A tryptophan in an arginine-rich loop was the most distinctive residue of the site on this target, a phospholipid/glycerol acyltransferase domain-containing protein from Actinomycetota. A proline and an isoleucine extended the nonpolar surface beside it, and a nearby helix offered more hydrophobic side chains, again among arginines.

The target sequence: MEETGLTEVFGRRIAQVHRLLRIGARYDVGPPGVQEDGPVIHAANHRSMADLLFAAAAFHEWGQRIRCLAAASYFEKKGIGRLLRDLRCIPVEGAEVLQVATEVLEQGMPIAIMPEGRLVGPEEWDETGVGRPHPGVGRLALDTGLPVVVVGAAGTEELWPKGRTAPRIRPWNRTLLTMRARYLGPIEAEHSRDATAIIWDGVKTCVAEAEAARGG

The starting design, a minibinder of 92 residues: MSPAGVMLAIAAAAGSPGFTASDLFRALAGAVERGQFPGINFTDEEYDEFSELFFKLLLAMLEDPDSPEAKEYRRRLMELFRRYDERERRRQ

Structure prediction before any mutation:
């Protein structure tokens, strides 16, 4: 039984998120990385606060459940915290990420995590436009044996640059947001750092695909 | 109707009893779809002010449309568009 994605509050909030994105952005989410509804580890880059809203909208368009794990500090921000709770995002801090992720997966729910652990601005990007991943994603993949989907998003940093308290809303000149996903399946590796590298290489591929879809 | 006039009408409607955050989102998305925002001539500072006030109004209305915060953001947003509209009228 699906528990969190079908509440009345969640449905209204998703509709509002879709409308907000249409006011401030255009978007192209591509196909999902997996068709099955079940415990899946989704790993994504993180350039912007808008990534969480974009993910919620994308998974809803794909018809897939998702619980996004996000920094607990985001939930302390008035208004934003309410929105994230209504979208059923889960606050996490540091070391508890792995434990919380495992518990949610054991309940049969897919999750989304952002291994960079924080917003990564252009000053820290590598050649693909991502930062460095925290190795916990590889540990999670190895410990659970669950399938991994990698996701890359682009354009959210133009809509809502790191460090700004609000997105730049220009209804007459909307920013294009893109998202691309790939299925990796269960990860085979000896050490968590090797699993993390496999996952992160997949994320980089998806980010490059998302950037190419923006024409960049 | 001018893009500033559309925004003023929507902001004024947002002060009506029973007007919800969903109503605001719907009105703005509809205006975008109907192409009612052509040619706003904001400075960069005015764009930043608009974006901040509008987003914070949306968040405040999600919490409570009748809150002091929602009322204040609406008031400041309306004043922004009144200043802009007056400037544009004087140029005619």
């Amino acid at each position: 039984m699906e528990e969190t994605g079908l509440t009345e509050v969640f449905g209204r909030r998703i509709a509002q998120v879709h409308r907000l994105l249409r006011i401030g952005a255009r978007y192209d989410v591509g196909p999902p990385g997996v068709q099955e509804d079940g415990p899946v580890i989704h790993a994504a880059n993180h350039r912007s606060m808008a990534d969480l809203l974009f993910a919620a909208a994308a998974f809803h368009e794909w018809g897939q459940r998702i619980r996004c794990l996000a920094a607990a500090s985001y939930f302390e921000k008035k208004g934003i915290g309410r929105l994230l709770r209504d979208l059923r995002c889960i606050p996490v801090e540091g070391a508890e990420v792995l434990q919380v992720a495992t518990e949610v997966l054991e309940q049969g729910m897919p999750i989304a995590i952002m291994p960079e652990g924080r917003l990564v601005g252009p000053e820290e990007w590598d050649e693909t436009g991502v930062g460095r991943p925290h190795p916990g994603v590889g540990r999670l993949a190895l410990d659970t044996g669950l399938p991994v989907v990698v996701v890359g998003a682009a354009g959210t940093e133009e809509l809502w640059p790191k460090g700004r308290t609000a997105p730049r809303i220009r209804p007459w000149n909307r920013t294009l947001l893109t998202m691309r996903a790939r299925y990796l399946g269960p990860i085979e590796a000896e050490h968590s750092r090797d699993a993390t590298a496999i996952i992160w290489d997949g994320v980089k591929t998806c980010v490059a695909e998302a950037e190419a879809a923006r024409g960049g | 109707m001018s893009p500033a006039g559309v925004m003023l009408a929507i902001a004024a409607a947002a002060g009506s009893p029973g007007f919800t955050a969903s109503d605001l989102f719907r009105a703005l998305a509809g205006a975008v779809e109907r192409g009612q925002f052509p040619g706003i001539n904001f400075t960069d500072e005015e764009y930043d002010e608009f974006s901040e006030l509008f987003f914070k109004l949306l968040l405040a209305m999600l919490e409570d449309p009748d809150s002091p915060e929602a009322k204040e953001y609406r008031r400041r947003l309306m004043e922004l568009f009144r200043r802009y509209d007056e400037r544009e009228r004087r140029r005619q």

The binder met this site mainly through its second and third helices and the loop between them. Each candidate was made from the baseline, the best design up to that point, and compared with it. All structures and outcomes came from computational prediction, and none from an assay.

The first candidate carried Phe50Trp, in the binder's third helix, where phenylalanine had rested against the target's Ile169 and Pro171. Predicted affinity increased, and this became the baseline. Tryptophan kept those contacts, reached the target's Trp172 and formed a hydrogen bond to the Ile169 backbone. Its larger ring and its NH donor, which phenylalanine lacks, probably both helped.

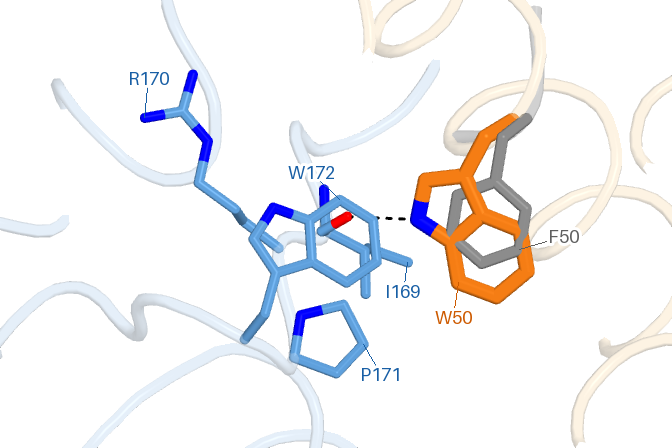
Phe50Trp, with the old side chain in gray, the new one in orange, and target residues Ile169, Arg170, Pro171 and Trp172 in blue. These views use one predicted model apiece and draw its polar contacts as dashes; the text goes by what most predictions agree on, which may be fewer bonds.

Next door, Ser51Asp replaced a serine that lay against the target's Arg168 and hydrogen-bonded to the backbone of Ile169. Predicted binding was about the same, so the baseline stood. Aspartate formed salt bridges with target Arg164 and Arg170, but the backbone bond disappeared, as did nonpolar contacts made by binder Phe25, Trp50 and Phe54. Gains and losses may have cancelled.

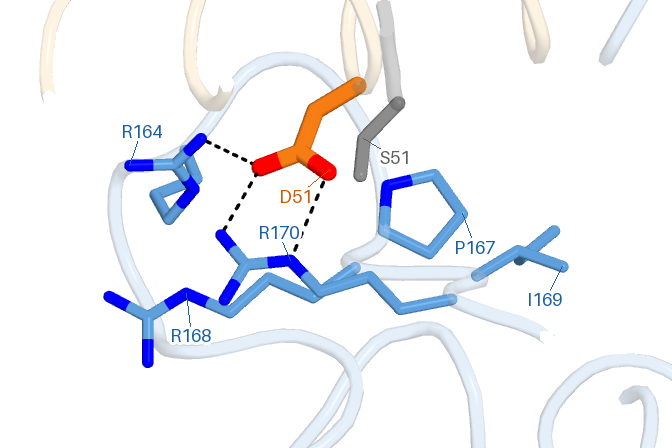
Ser51Asp among target residues Arg164, Arg168, Ile169 and Arg170.

Tyr47Asn, also in the third helix, removed a tyrosine that contacted the target's Arg170 and Trp172 and hydrogen-bonded to the latter. The candidate came out level in the prediction and was not kept. Asparagine preserved the Arg170 contact and the hydrogen bond while giving up the packing against Trp172, which suggested that the ring was dispensable.

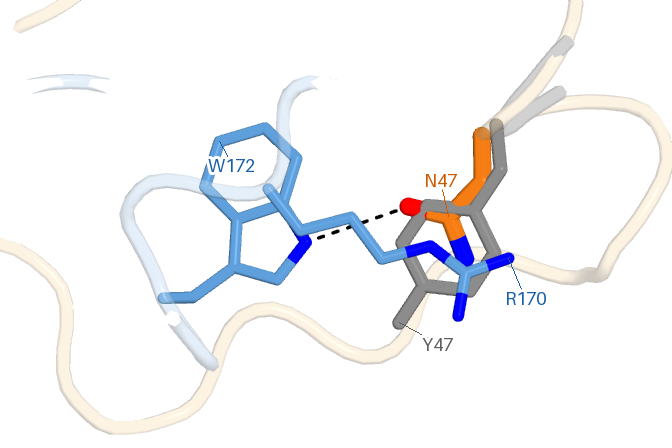
Tyr47Asn beside target residues Arg170 and Trp172.

Leu58Val shortened a third-helix side chain that only grazed the target's Leu20. Predicted affinity hardly moved, and leucine stayed. Valine had no consistent contact with the target, and binder Phe25 also lost touch with Leu20, apparently at little cost.

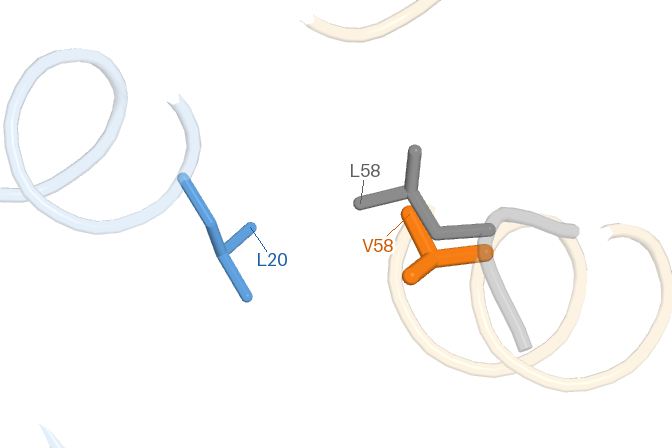
Leu58Val near target residue Leu20.

In the second helix, Phe25Leu changed a residue lying against Gln16, Arg19 and Leu20 of the target helix. Predicted binding was stronger, and the substitution was carried forward. Leucine kept the same partners, while binder Phe54 shifted from target Ile23 to Leu20 and binder Leu58 also settled against Leu20. A smaller hydrophobic side chain may have let the helices fit together more comfortably.

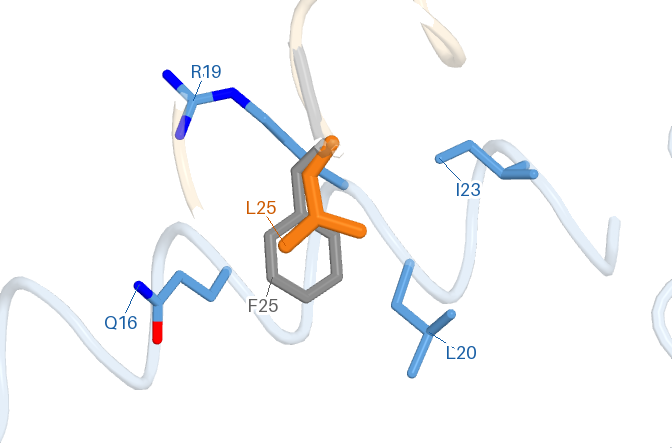
Phe25Leu facing target residues Gln16, Arg19, Leu20 and Ile23.

Tyr47Asn was then tried on this baseline, in which the tyrosine still lay against the target's Arg170 and Trp172 but made no hydrogen bond to them. The candidate came out ahead in the prediction and became the baseline. Asparagine touched Arg170 and restored the bond to Trp172, although binder Asp48 lost its salt bridge to target Arg168 and binder Trp50 its packing against Ile169. Plausibly the substitution now supplied a bond that earlier it had merely preserved, showing how the value of a change can depend on the rest of the design.

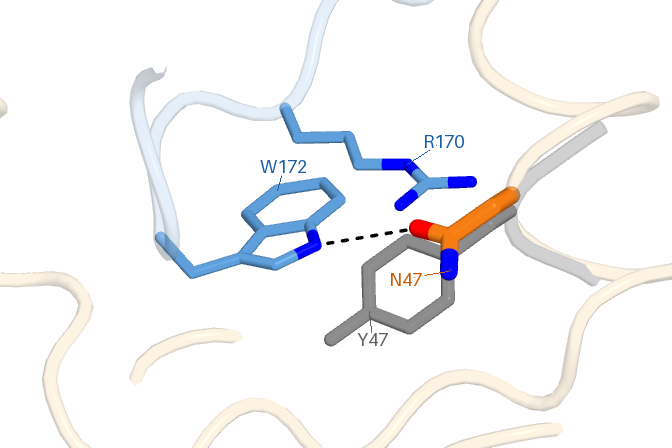
Tyr47Asn with target residues Arg170 and Trp172.

Trp50Ile replaced the binder tryptophan that bonded to the target's Ile169 backbone and leaned on Pro171 and Trp172. Predicted affinity decreased, so tryptophan remained. Isoleucine only brushed Trp172, and its side chain could not donate a hydrogen bond. New salt bridges from binder Asp48 did not make up the difference. Like the comparison with phenylalanine, this pointed to a preference for a large ring bearing a donor.

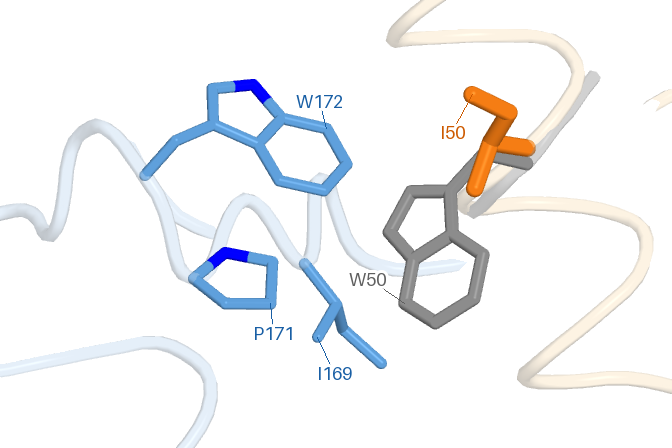
Trp50Ile next to target residues Ile169, Pro171 and Trp172.

Further along the third helix, Leu62Asp put an acid in place of a leucine that made only glancing contact with the target's Arg13 and Gln16. Binding was predicted to be stronger, and aspartate joined the baseline. It formed a salt bridge with Arg13, so the likely gain lay in exchanging an underused nonpolar group for a charge that complemented the target.

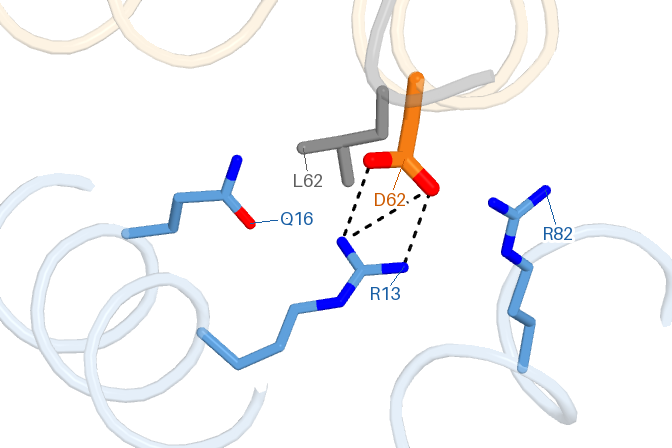
Leu62Asp with target residues Arg13, Gln16 and Arg82.

Arg26Tyr, in the second helix, replaced an arginine that lay against the target's Arg19, with their positive charges close together. The prediction was essentially unchanged, and the substitution was dropped. Tyrosine kept the Arg19 contact without the charge, which suggested that the repulsion had cost little.

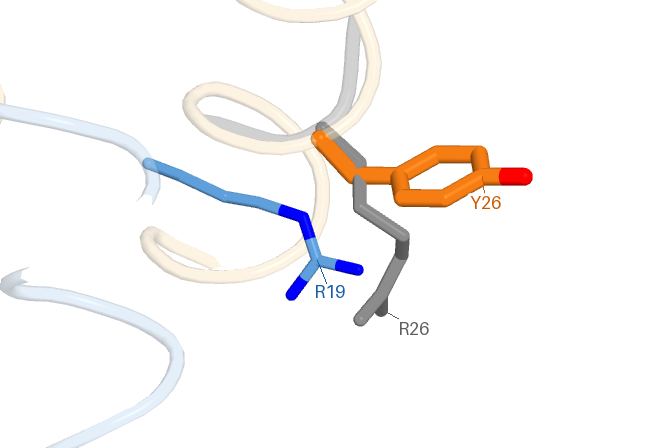
Arg26Tyr beside target residue Arg19.

Phe81Asn altered the fourth helix, where phenylalanine lightly touched the target's Trp172. This candidate came out behind in the prediction and was set aside. Asparagine made no lasting target contact, and binder Trp50 lost its hydrogen bond to the target's Ile169 backbone, though it now packed against that residue. Binder Asp44 and Asp48 gained salt bridges, to no net benefit. Phe81 may have mattered indirectly, by supporting the binder side chains that met the target loop.

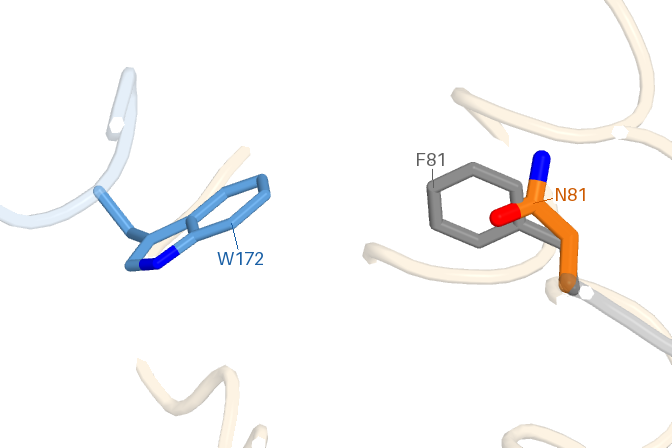
Phe81Asn near target residue Trp172.

With Leu25His, a polar ring replaced the leucine resting on the target's Gln16, Arg19 and Leu20. Predicted binding was far weaker, and leucine was retained. Histidine still touched Gln16 and Arg19 but lost Leu20. Since leucine and phenylalanine had both reached that residue, a likely explanation was that this spot needed a nonpolar side chain, and that histidine gained nothing in return for being partly withdrawn from water.

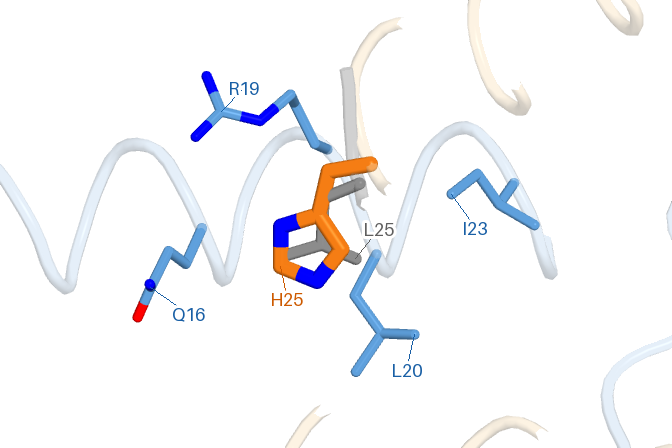
Leu25His facing target residues Gln16, Arg19, Leu20 and Ile23.

Phe37Tyr added a hydroxyl to a ring in the binder's loop that sat against the target's Pro171 and Trp172. Predicted affinity decreased, leaving the baseline as it was. Tyrosine had the same partners. Elsewhere, binder Glu63 lost its salt bridge to target Arg82, while binder Asp44 gained one to target Arg170. The hydroxyl may have suited its nonpolar surroundings poorly, but the contacts gave no clear explanation.

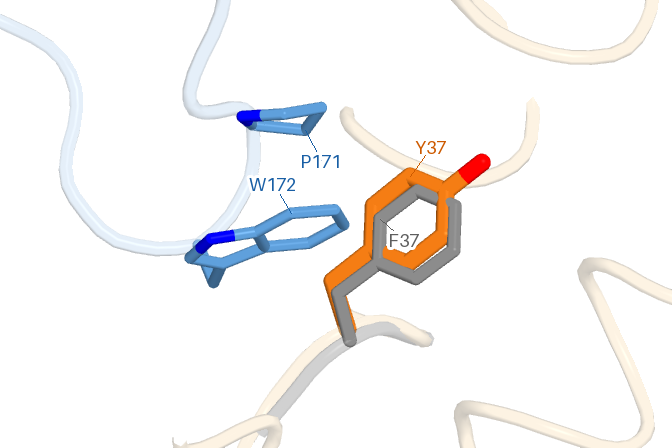
Phe37Tyr against target residues Pro171 and Trp172.

Ala21Leu/Ser51Asp changed the second and third helices together. The alanine had just reached the target's Gln16, while the serine touched Arg168 and bonded to the Ile169 backbone. The pair came out ahead in the prediction, and both were carried forward. Leu21 still only skimmed Gln16, whereas Asp51 traded the backbone bond for salt bridges with target Arg164 and Arg170. Binder Glu52 and Phe55 gained contact with target Thr165, and binder Leu25 moved from Leu20 to Ile23 on the target helix. The salt bridges were a tempting explanation, but Ser51Asp alone had made them on an earlier baseline without benefit, so neither substitution could be given the credit.

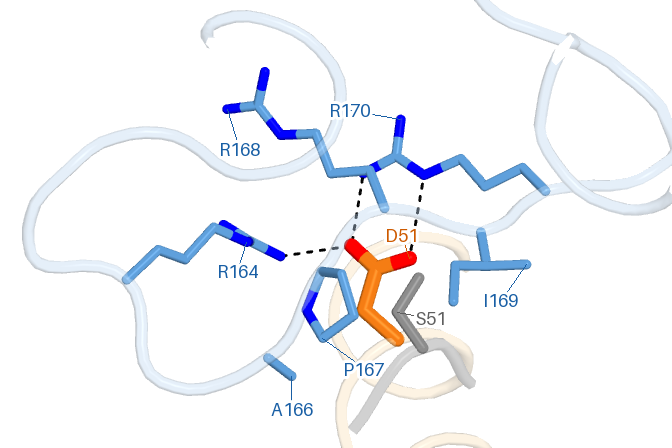
Ser51Asp with target residues Arg164, Arg168, Ile169 and Arg170.

Ala29Asp introduced a charge in the second helix, where alanine nestled against the target's Arg19 and Ile23. Predicted affinity held steady, and alanine was kept. Aspartate formed salt bridges with target Arg19 and Arg22 but no longer touched Ile23. The lost contact and the cost of stripping water from the charges may have offset the attraction.

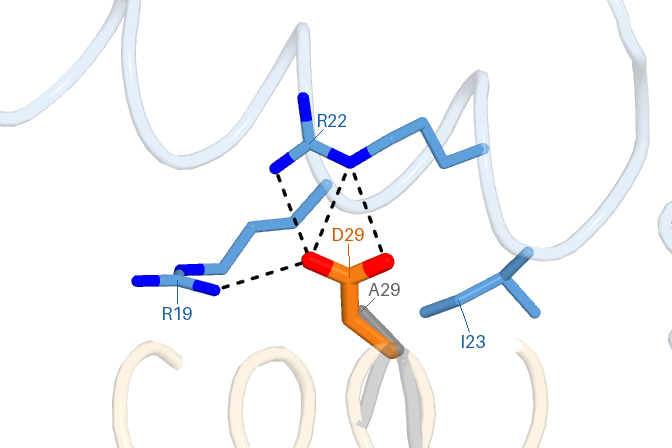
Ala29Asp among target residues Arg19, Arg22 and Ile23.

Ser22Tyr enlarged a second-helix residue that hydrogen-bonded to the target's Gln16. The candidate finished about even with the baseline in the prediction and was not adopted. Tyrosine lay against target Arg19 and bonded to it instead, while binder Ala29 lost its contact there. This appeared to be an exchange of interactions of similar worth.

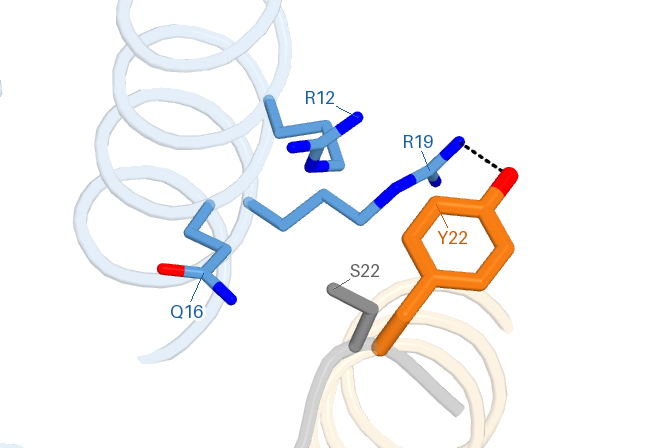
Ser22Tyr with target residues Arg12, Gln16 and Arg19.

In the binder's loop, Ile40Trp replaced an isoleucine in contact with the target's Trp172. No appreciable change in predicted binding followed, so isoleucine stayed. The new ring also met Trp172, but binder Phe81 no longer did, suggesting that the added bulk had simply displaced a neighbour.

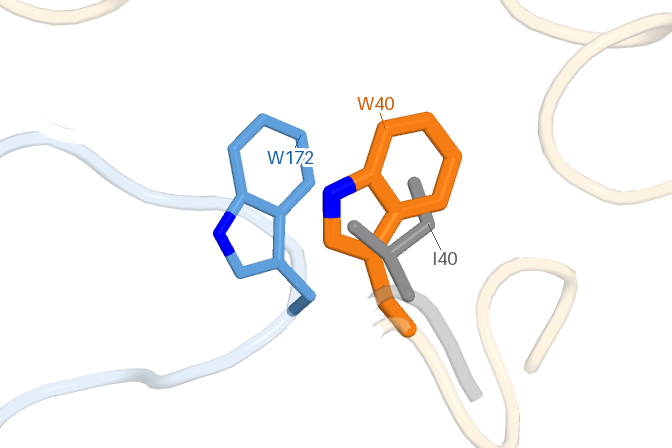
Ile40Trp beside target residue Trp172.

Ala29Glu placed a longer acid at the position where alanine touched the target's Arg19 and Ile23. Predicted affinity was much the same, and the baseline was retained. Like aspartate, glutamate paired with target Arg19 and Arg22 and gave up Ile23. The agreement between the acids suggested that side-chain reach had not been the limitation.

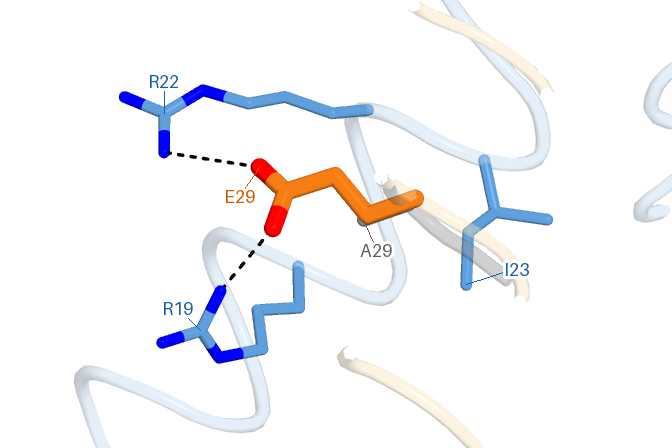
Ala29Glu among target residues Arg19, Arg22 and Ile23.

Phe54Asn exchanged a third-helix ring lying on the target's Ile169 for a small amide. It came out neither ahead nor behind in the prediction and was not carried forward. Asparagine made only faint contact with Ile169, so the ring's packing had probably contributed little in this baseline.

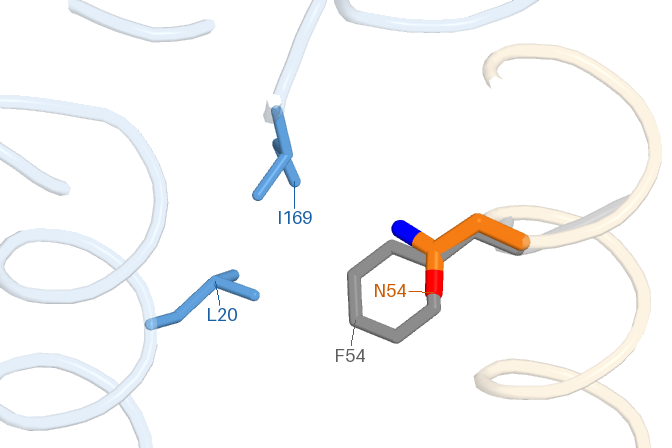
Phe54Asn near target residues Leu20 and Ile169.

The best design overall was Ala21Leu/Phe25Leu/Tyr47Asn/Phe50Trp/Ser51Asp/Leu62Asp, and its predicted binding was far stronger than that of the starting design, with a confidently modelled interface.

Its sequence: MSPAGVMLAIAAAAGSPGFTLSDLLRALAGAVERGQFPGINFTDEENDEWDELFFKLLLAMDEDPDSPEAKEYRRRLMELFRRYDERERRRQ

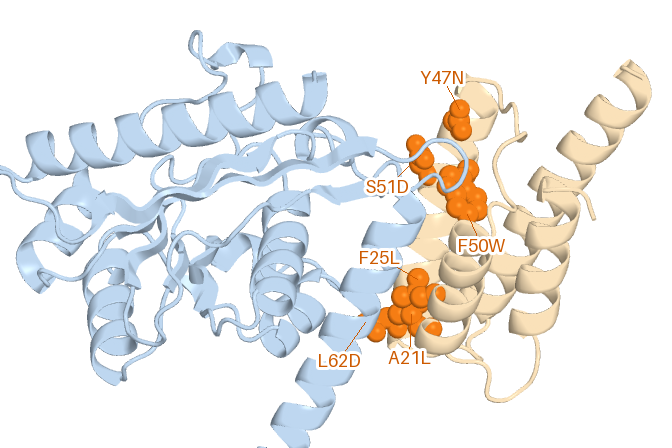
The whole final complex, with the target in pale blue, the binder in pale orange and the side chains that differ from the start as orange spheres.

Taken together, the predictions favored a binder that surrounded the target's Pro171 and Trp172 with hydrophobic side chains and added well-placed hydrogen bonds. Binder position 50 did best as tryptophan, which also bonded to the target's Ile169 backbone. Positions 37 and 81 preferred phenylalanine to the alternatives tried, and position 47 could be served by an asparagine bonded to target Trp172. Against the target helix, binder position 25 called for a nonpolar residue, with leucine ahead of phenylalanine.

Around these patches, the predictions favored acids selectively. Aspartate at binder position 62, facing target Arg13, helped on its own, while aspartate at 51 was part of a gain only alongside Ala21Leu, and acids at 29 formed salt bridges to no advantage. Extra bulk at 22 or 40 likewise brought nothing. The changes to avoid, by prediction, were histidine at 25 above all, then a smaller aliphatic residue at 50, a hydroxyl on the ring at 37, and a small polar residue at 81.